# Shaping a minibinder for a winged helix regulator

A lone phenylalanine stands among the leucines, methionines and polar residues of the site on this target, a winged helix-turn-helix transcriptional regulator from Bacilli.

Target sequence: MKIFKCIGGCILIDFKTQLFKTMGHPTRLRILELLRTGEKTVGELQQALDIDPSSVSQQLSVMRTRQLVDARKQGTSVYYTVRDELVFDIMDIARQIFQNQISTMQSMLTEPDELL

The starting binder has 93 residues and two helices: GPAVEREIRRLRREYRRKIRQAREAFNELQALFRRAARAYRQVARESRSLRELERREEEAFNDFSEKEDAIKTRLLQLLDEAQRILRRIKRLR

This is the structural model for those sequences.
């Protein structure tokens, strides 16, 4: 059962679905934004997010298993980074889509010159 | 003529009323976004397990999505009505 759905398009749809489902959690998106400026420990992420360290650890474990982040040990600390920085481009495009919608609504709220 | 000018003035008042109502809905939408962001942060602060966090995130998302849809529907409807009024004014000129 691997005919047309296992050729590029089938595998790519499944990959996109998994990627977006992995990213589509508010806390995970906040973690990704924090990782924009470089690698961070669980403690640094916990402090910035103001959440329990065990909750951050569980999120990071899921994100690592789904290949969204990587972990690097150094001494007694574990540092997390985004595995592929193209994830930030996805987040930036989503932001641009939101901003375009807001700008469109704002422009429609402006009185046109022909009424003036 | 005078009848056309009176109709244009009436339509301008109606257009401005629709735009004012749309602006109020847009402000409500922006306030909703801020409330949702605060709610997600609070859920993250209070939750004690991954399962609880994800459950509460989904509950908050569904709640805010319903409210967002209602406000967006009203906003877009008001804007569409305003645009129709504007087109009618252009035809009368």
């Amino acid at each position: 059962m691997k005919i047309f759905k296992c050729i590029g398009g089938c595998i790519l749809i499944d990959f996109k679905t998994q990627l977006f489902k992995t990213m589509g959690h508010p806390t995970r998106l906040r973690i990704l934004e924090l990782l924009r400026t470089g690698e961070k420990t669980v403690g640094e992420l916990q402090q910035a997010l103001d959440i329990d360290p065990s909750s951050v650890s569980q999120q990071l474990s899921v994100m690592r298993t789904r290949q969204l982040v990587d972990a690097r040990k150094q001494g007694t600390s574990v540092y997390y980074t985004v595995r592929d920085e193209l994830v930030f481009d996805i987040m930036d495009i989503a932001r641009q889509i939101f901003q375009n919608q807001i700008s469109t609504m704002q422009s429609m709220l402006t009185e046109p010159d022909e009424l003036l | 003529g005078p009848a056309v000018e009176r109709e244009i003035r009436r339509l301008r008042r109606e257009y401005r009323r629709k735009i004012r109502q749309a602006r109020e809905a847009f402000n409500e939408l922006q306030a909703l976004f801020r409330r949702a962001a605060r709610a997600y942060r609070q859920v993250a602060r209070e939750s004690r397990s991954l399962r609880e966090l994800e459950r509460r995130e989904e509950e908050a998302f569904n709640d805010f999505s319903e409210k967002e849809d209602a406000i967006k529907t009203r906003l877009l409807q008001l804007l569409d009505e305003a645009q129709r009024i504007l087109r009618r004014i252009k035809r009368l000129r």

Every structure and verdict on binding here comes from prediction, and none has been measured. Each round makes substitutions in the template, the best binder so far.

## Round 1

What does Arg12Met/Arg16Val do in the first helix?

It is predicted to diminish binding sharply. Met12 still rests against target Leu115, but Val16 loses arginine's salt bridge to target Glu111. That loss is the likelier cause, though neither substitution is tested alone.

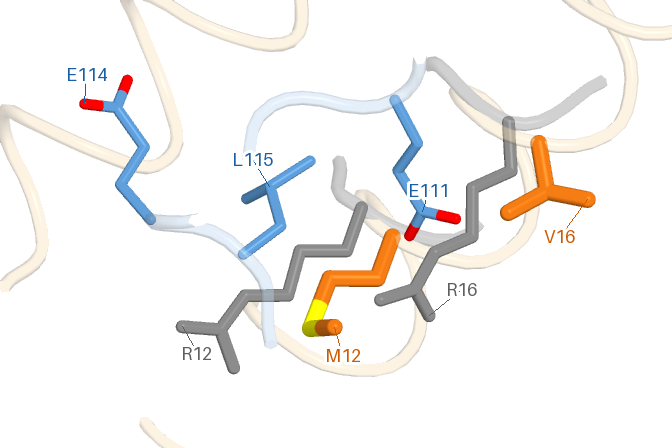
Arg12Met/Arg16Val near target Glu111, Glu114 and Leu115, with old side chains gray, new ones orange and target residues blue. Throughout, dashed lines are the polar contacts of just the one model drawn; a bond that most other predictions lack is treated as absent in the text.

## Round 2

How does Phe33Gln fare, farther along that helix?

It is predicted to be strongly deleterious. Phe33 lies against target Phe98, and with glutamine the binder cannot be placed reliably. A polar amide probably cannot replace this aromatic pairing.

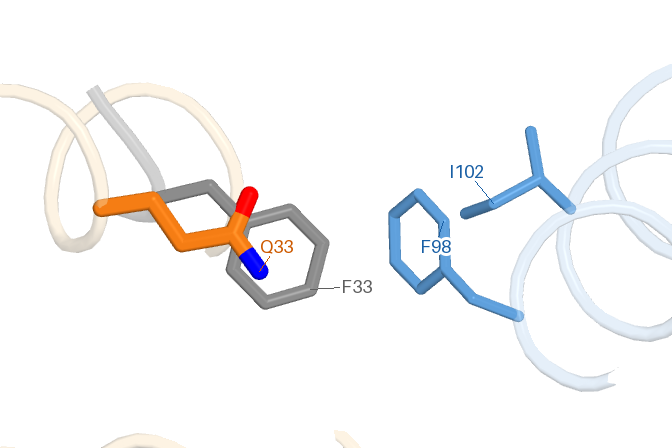
Phe33Gln beside target Phe98 and Ile102.

## Round 3

What happens when Phe26Met trades a first-helix ring for a flexible chain?

The substitution is predicted to diminish binding. Phe26 spans target Ile102, Met105, Gln106 and Leu109, whereas methionine reaches only Met105 and Gln106. Binder Arg23 gains packing against target Leu109, apparently too little to compensate.

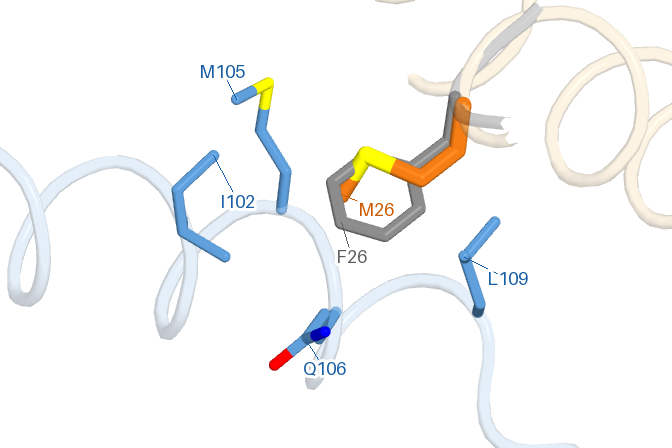
Phe26Met among target Ile102, Met105, Gln106 and Leu109.

## Round 4

What about Phe26Gln at the same position?

This is predicted to diminish binding greatly. No dependable bound arrangement emerges, plausibly because an amide is costly to bury in the largely hydrophobic patch that the ring covers.

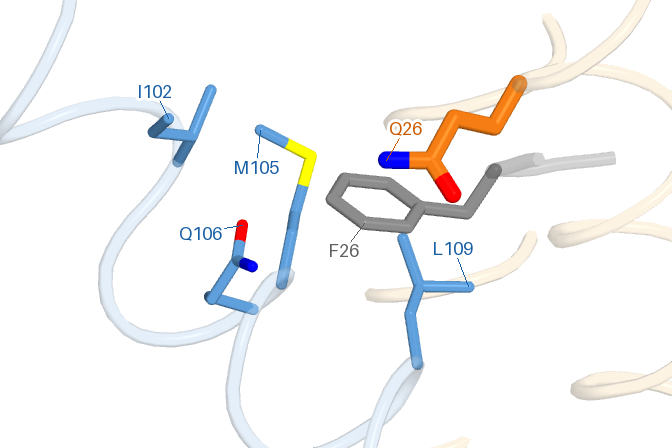
Phe26Gln facing target Ile102, Met105, Gln106 and Leu109.

## Round 5

One turn earlier, what is the effect of Arg23Ile?

It is predicted to be highly deleterious. Arg23 hydrogen-bonds to the backbone of target Leu109. Isoleucine touches that leucine but has no side-chain donor, suggesting that nonpolar contact cannot stand in for the bond.

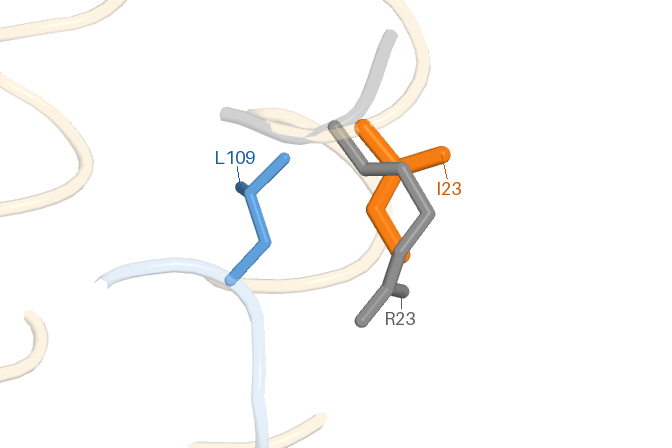
Arg23Ile next to target Leu109.

## Round 6

How does Arg48His/Glu57Trp, in the connecting loop and second helix, compare with the template?

The pair is predicted to diminish binding severely. Trp57 keeps contact with target Pro26 but forfeits glutamate's hydrogen bonds to the backbone and side chain of target Thr27. His48 grazes target Asp52 and Ser54, where arginine has no stable partner. Binder Tyr40, Arg41 and Leu53 also lose packing, so the bulky indole may pry this region apart, though either substitution could contribute.

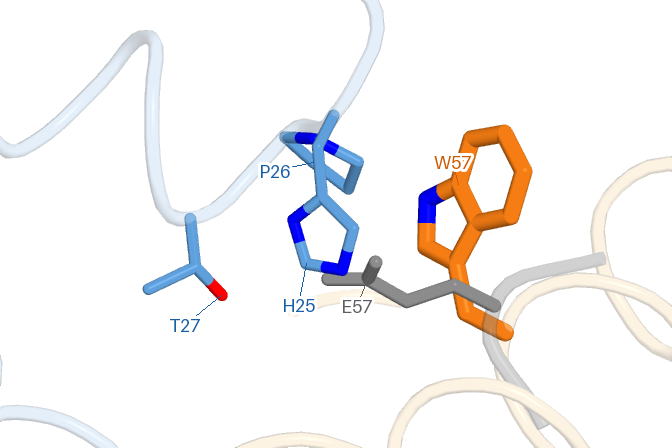
Glu57Trp beside target His25, Pro26 and Thr27.

## Round 7

What does a different ring do in Phe26His?

Histidine is predicted to be strongly deleterious, and the binder's placement becomes uncertain. Taken with methionine and glutamine, this suggests that the patch around target Met105 prefers a large, nonpolar ring.

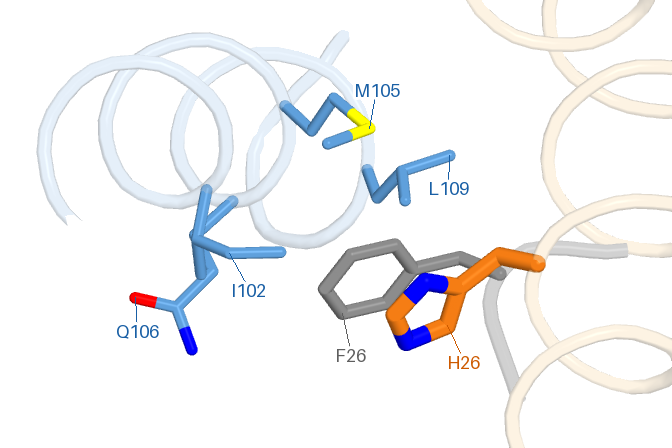
Phe26His among target Ile102, Met105, Gln106 and Leu109.

## Round 8

What comes of Arg41Ile/Leu50Phe, on either side of the loop?

The pair is predicted to boost binding and becomes the template. Ile41 removes a positive charge from beside target Arg30, which it now only brushes. Phe50 loses a backbone hydrogen bond to target Gln58, but keeps leucine's packing with Gln58 and Gln59 and extends to target Val62. Reduced repulsion, broader packing or both could account for the gain.

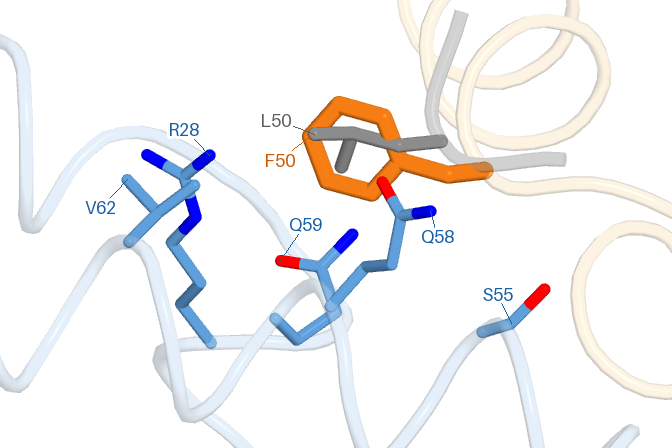
Leu50Phe near target Gln58, Gln59 and Val62.

## Round 9

How does Phe50Met affect the start of the second helix?

It is predicted to be neutral, so Phe50 stays. Methionine likewise covers target Gln58, Gln59 and Val62, and the backbone bond to Gln58 returns. Aromaticity seems dispensable here.

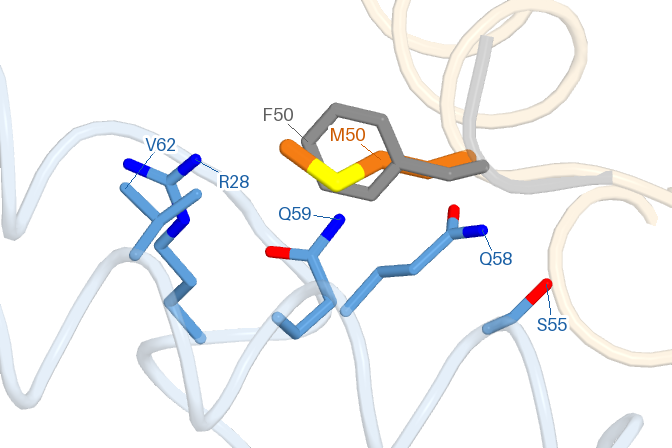
Phe50Met near target Gln58, Gln59 and Val62.

## Round 10

What follows from Arg48Phe in the loop?

It is predicted to diminish binding sharply. Arg48 skims target Asp52, while phenylalanine finds no lasting partner. Despite some new contacts nearby, binder Leu53 leaves target Thr27, and binder Glu57 loses target Pro26 and the Thr27 backbone. The harm may therefore be indirect.

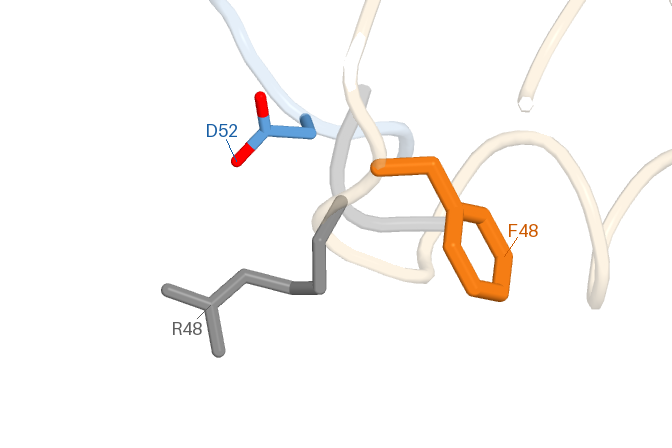
Arg48Phe beside target Asp52.

## Round 11

Ala22Ser adds a hydroxyl to the first helix: with what result?

The substitution is predicted to be highly deleterious. Alanine sits just within reach of target Leu109, and serine leaves the complex without a reliable model. A hydroxyl may be too large or too polar for this spot.

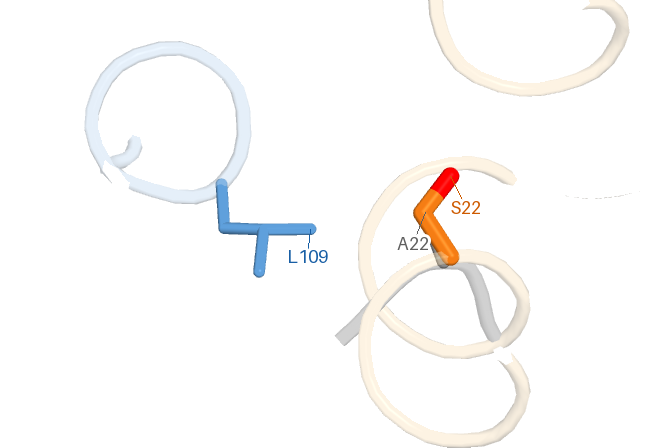
Ala22Ser next to target Leu109.

## Round 12

What if Ala22Gly removes that side chain?

This is predicted to be beneficial, and Gly22 joins the template. Its own contact with target Leu109 remains marginal, but binder Arg23 and Leu75 now nestle against that leucine. Glycine usually destabilizes helices, yet the freed space may allow a closer fit.

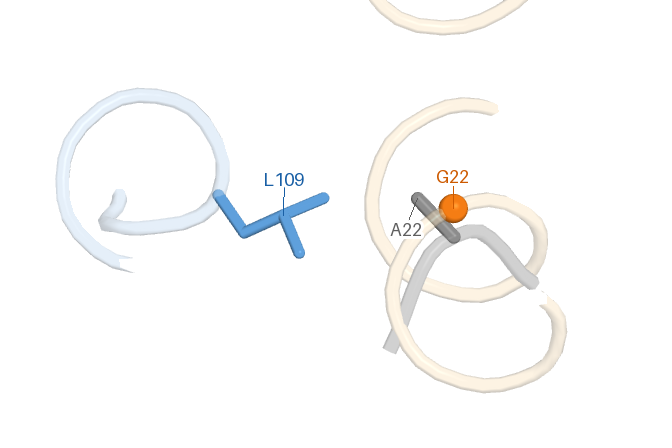
Ala22Gly next to target Leu109.

## Round 13

How does Arg16His/Ala70Arg fare, with a substitution in each helix?

It is predicted to be neutral and is not kept. His16 replaces the salt bridge to target Glu111 with a hydrogen bond, which may suffice. Neither residue at binder position 70 steadily engages the target.

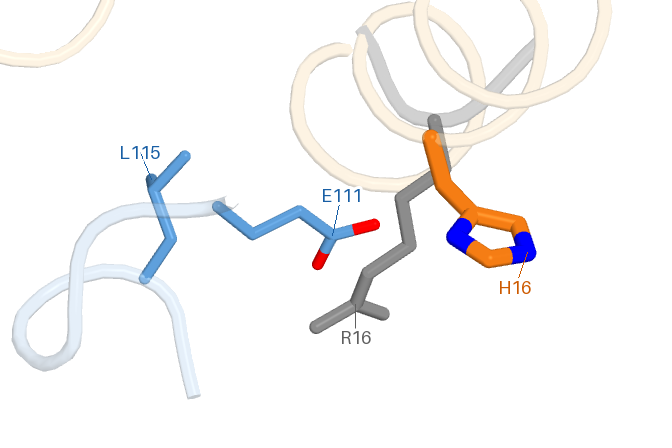
Arg16His near target Glu111 and Leu115.

## Round 14

What does Arg45Phe do near the end of the first helix?

It is predicted to diminish binding greatly. The salt bridge to target Asp50 gives way to a ring against that aspartate, probably a poor partner for its charge. Binder Leu53 and Glu57 also lose contacts around target Pro26 and Thr27.

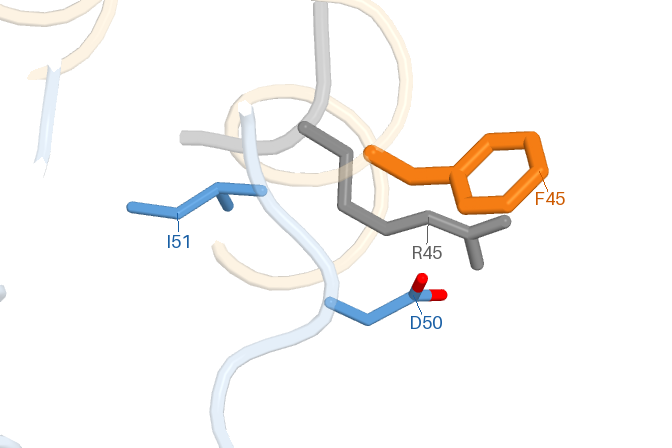
Arg45Phe beside target Asp50 and Ile51.

## Round 15

What happens when histidine accompanies a loop substitution in Arg16His/Ser49Gly?

The combination is predicted to be neutral, leaving the template unchanged. His16 again hydrogen-bonds to target Glu111 in place of the salt bridge. Gly49 forms a backbone hydrogen bond to target Ser55, which serine only grazes, without evident net benefit.

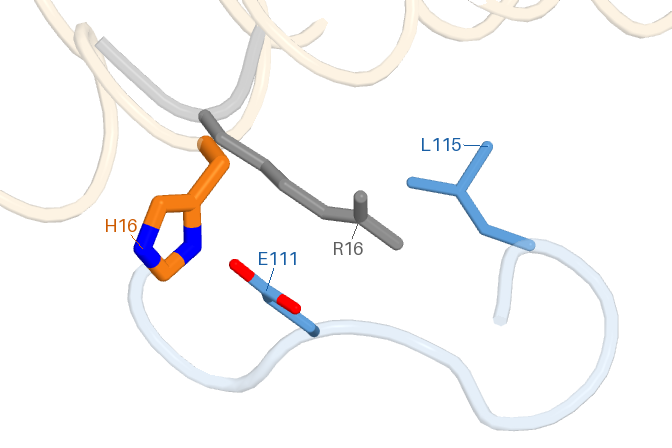
Arg16His beside target Glu111 and Leu115.

## Round 16

How does Arg12Lys/Ile85Leu play out toward the binder's two ends?

It is predicted to be neutral and is set aside. Lys12 leans on target Leu115 and bonds to its backbone, whereas arginine hardly reaches it. Binder position 85 stays off the interface. The contacts do not explain why no gain follows.

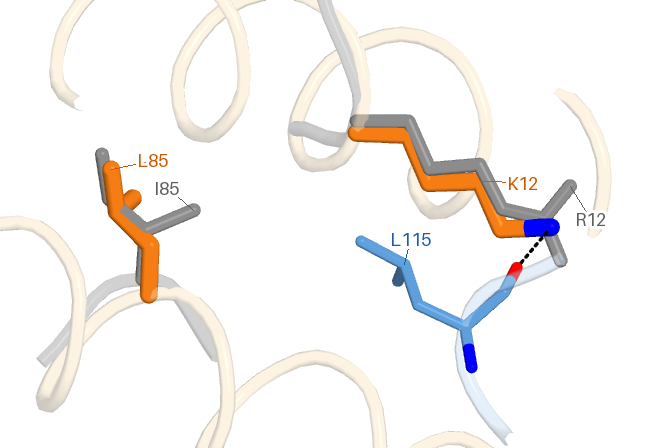
Arg12Lys/Ile85Leu with target Leu115.

## Round 17

What is the effect of Ser49Gly/Lys90Arg, in the loop and late second helix?

The pair is predicted to be neutral, and the template stands. Arg90 preserves lysine's salt bridge to target Glu114, so either positive side chain seems adequate. Gly49, like serine, only brushes target Ser55 this time.

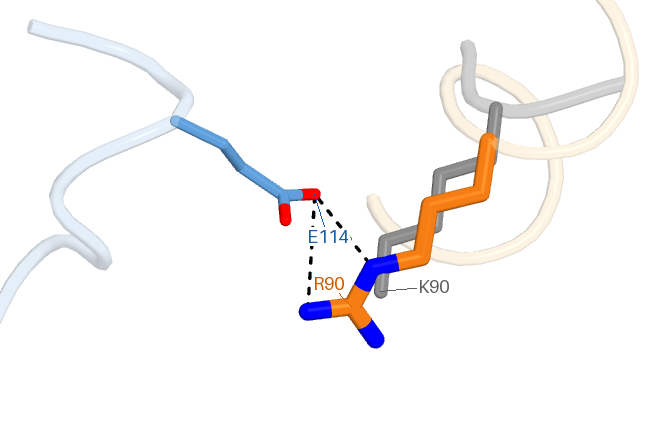
Lys90Arg beside target Glu114.

## What the target wants

The best design carries Ala22Gly/Arg41Ile/Leu50Phe and is predicted to bind far better than the starting binder.

Final sequence: GPAVEREIRRLRREYRRKIRQGREAFNELQALFRRAARAYIQVARESRSFRELERREEEAFNDFSEKEDAIKTRLLQLLDEAQRILRRIKRLR

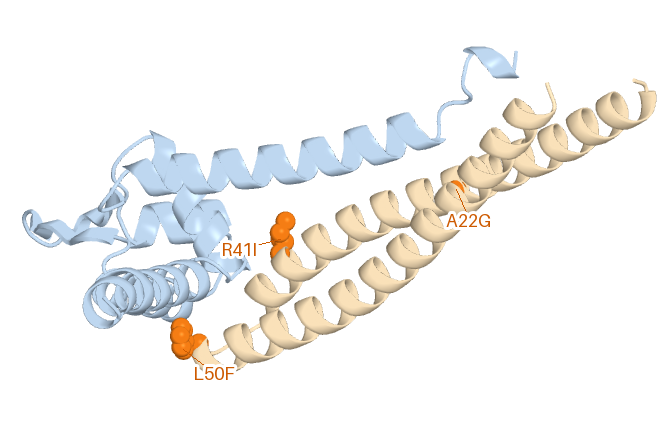
The final complex, with the target pale blue, the binder pale orange and the side chains changed by Ala22Gly/Arg41Ile/Leu50Phe as orange spheres.

The predictions favor a hydrophobic center, with binder Phe33 against target Phe98 and binder Phe26 across target Ile102, Met105, Gln106 and Leu109. Beside that leucine, they prefer glycine at binder position 22 and a hydrogen-bonding arginine at 23. Phenylalanine or methionine suits binder position 50, reaching target Val62 in designs that also put uncharged Ile41 beside target Arg30.

Around this center, they favor polar partners: binder Arg45 for target Asp50, binder Glu57 for target Thr27, arginine or histidine at 16 for target Glu111, and lysine or arginine at 90 for target Glu114. The evidence for positions 16, 41, 57 and 90 comes only from paired substitutions.

They disfavor polar side chains at binder positions 22, 26 and 33, phenylalanine in place of Arg45 or Arg48, and trading a side-chain hydrogen bond or salt bridge for nonpolar contact alone.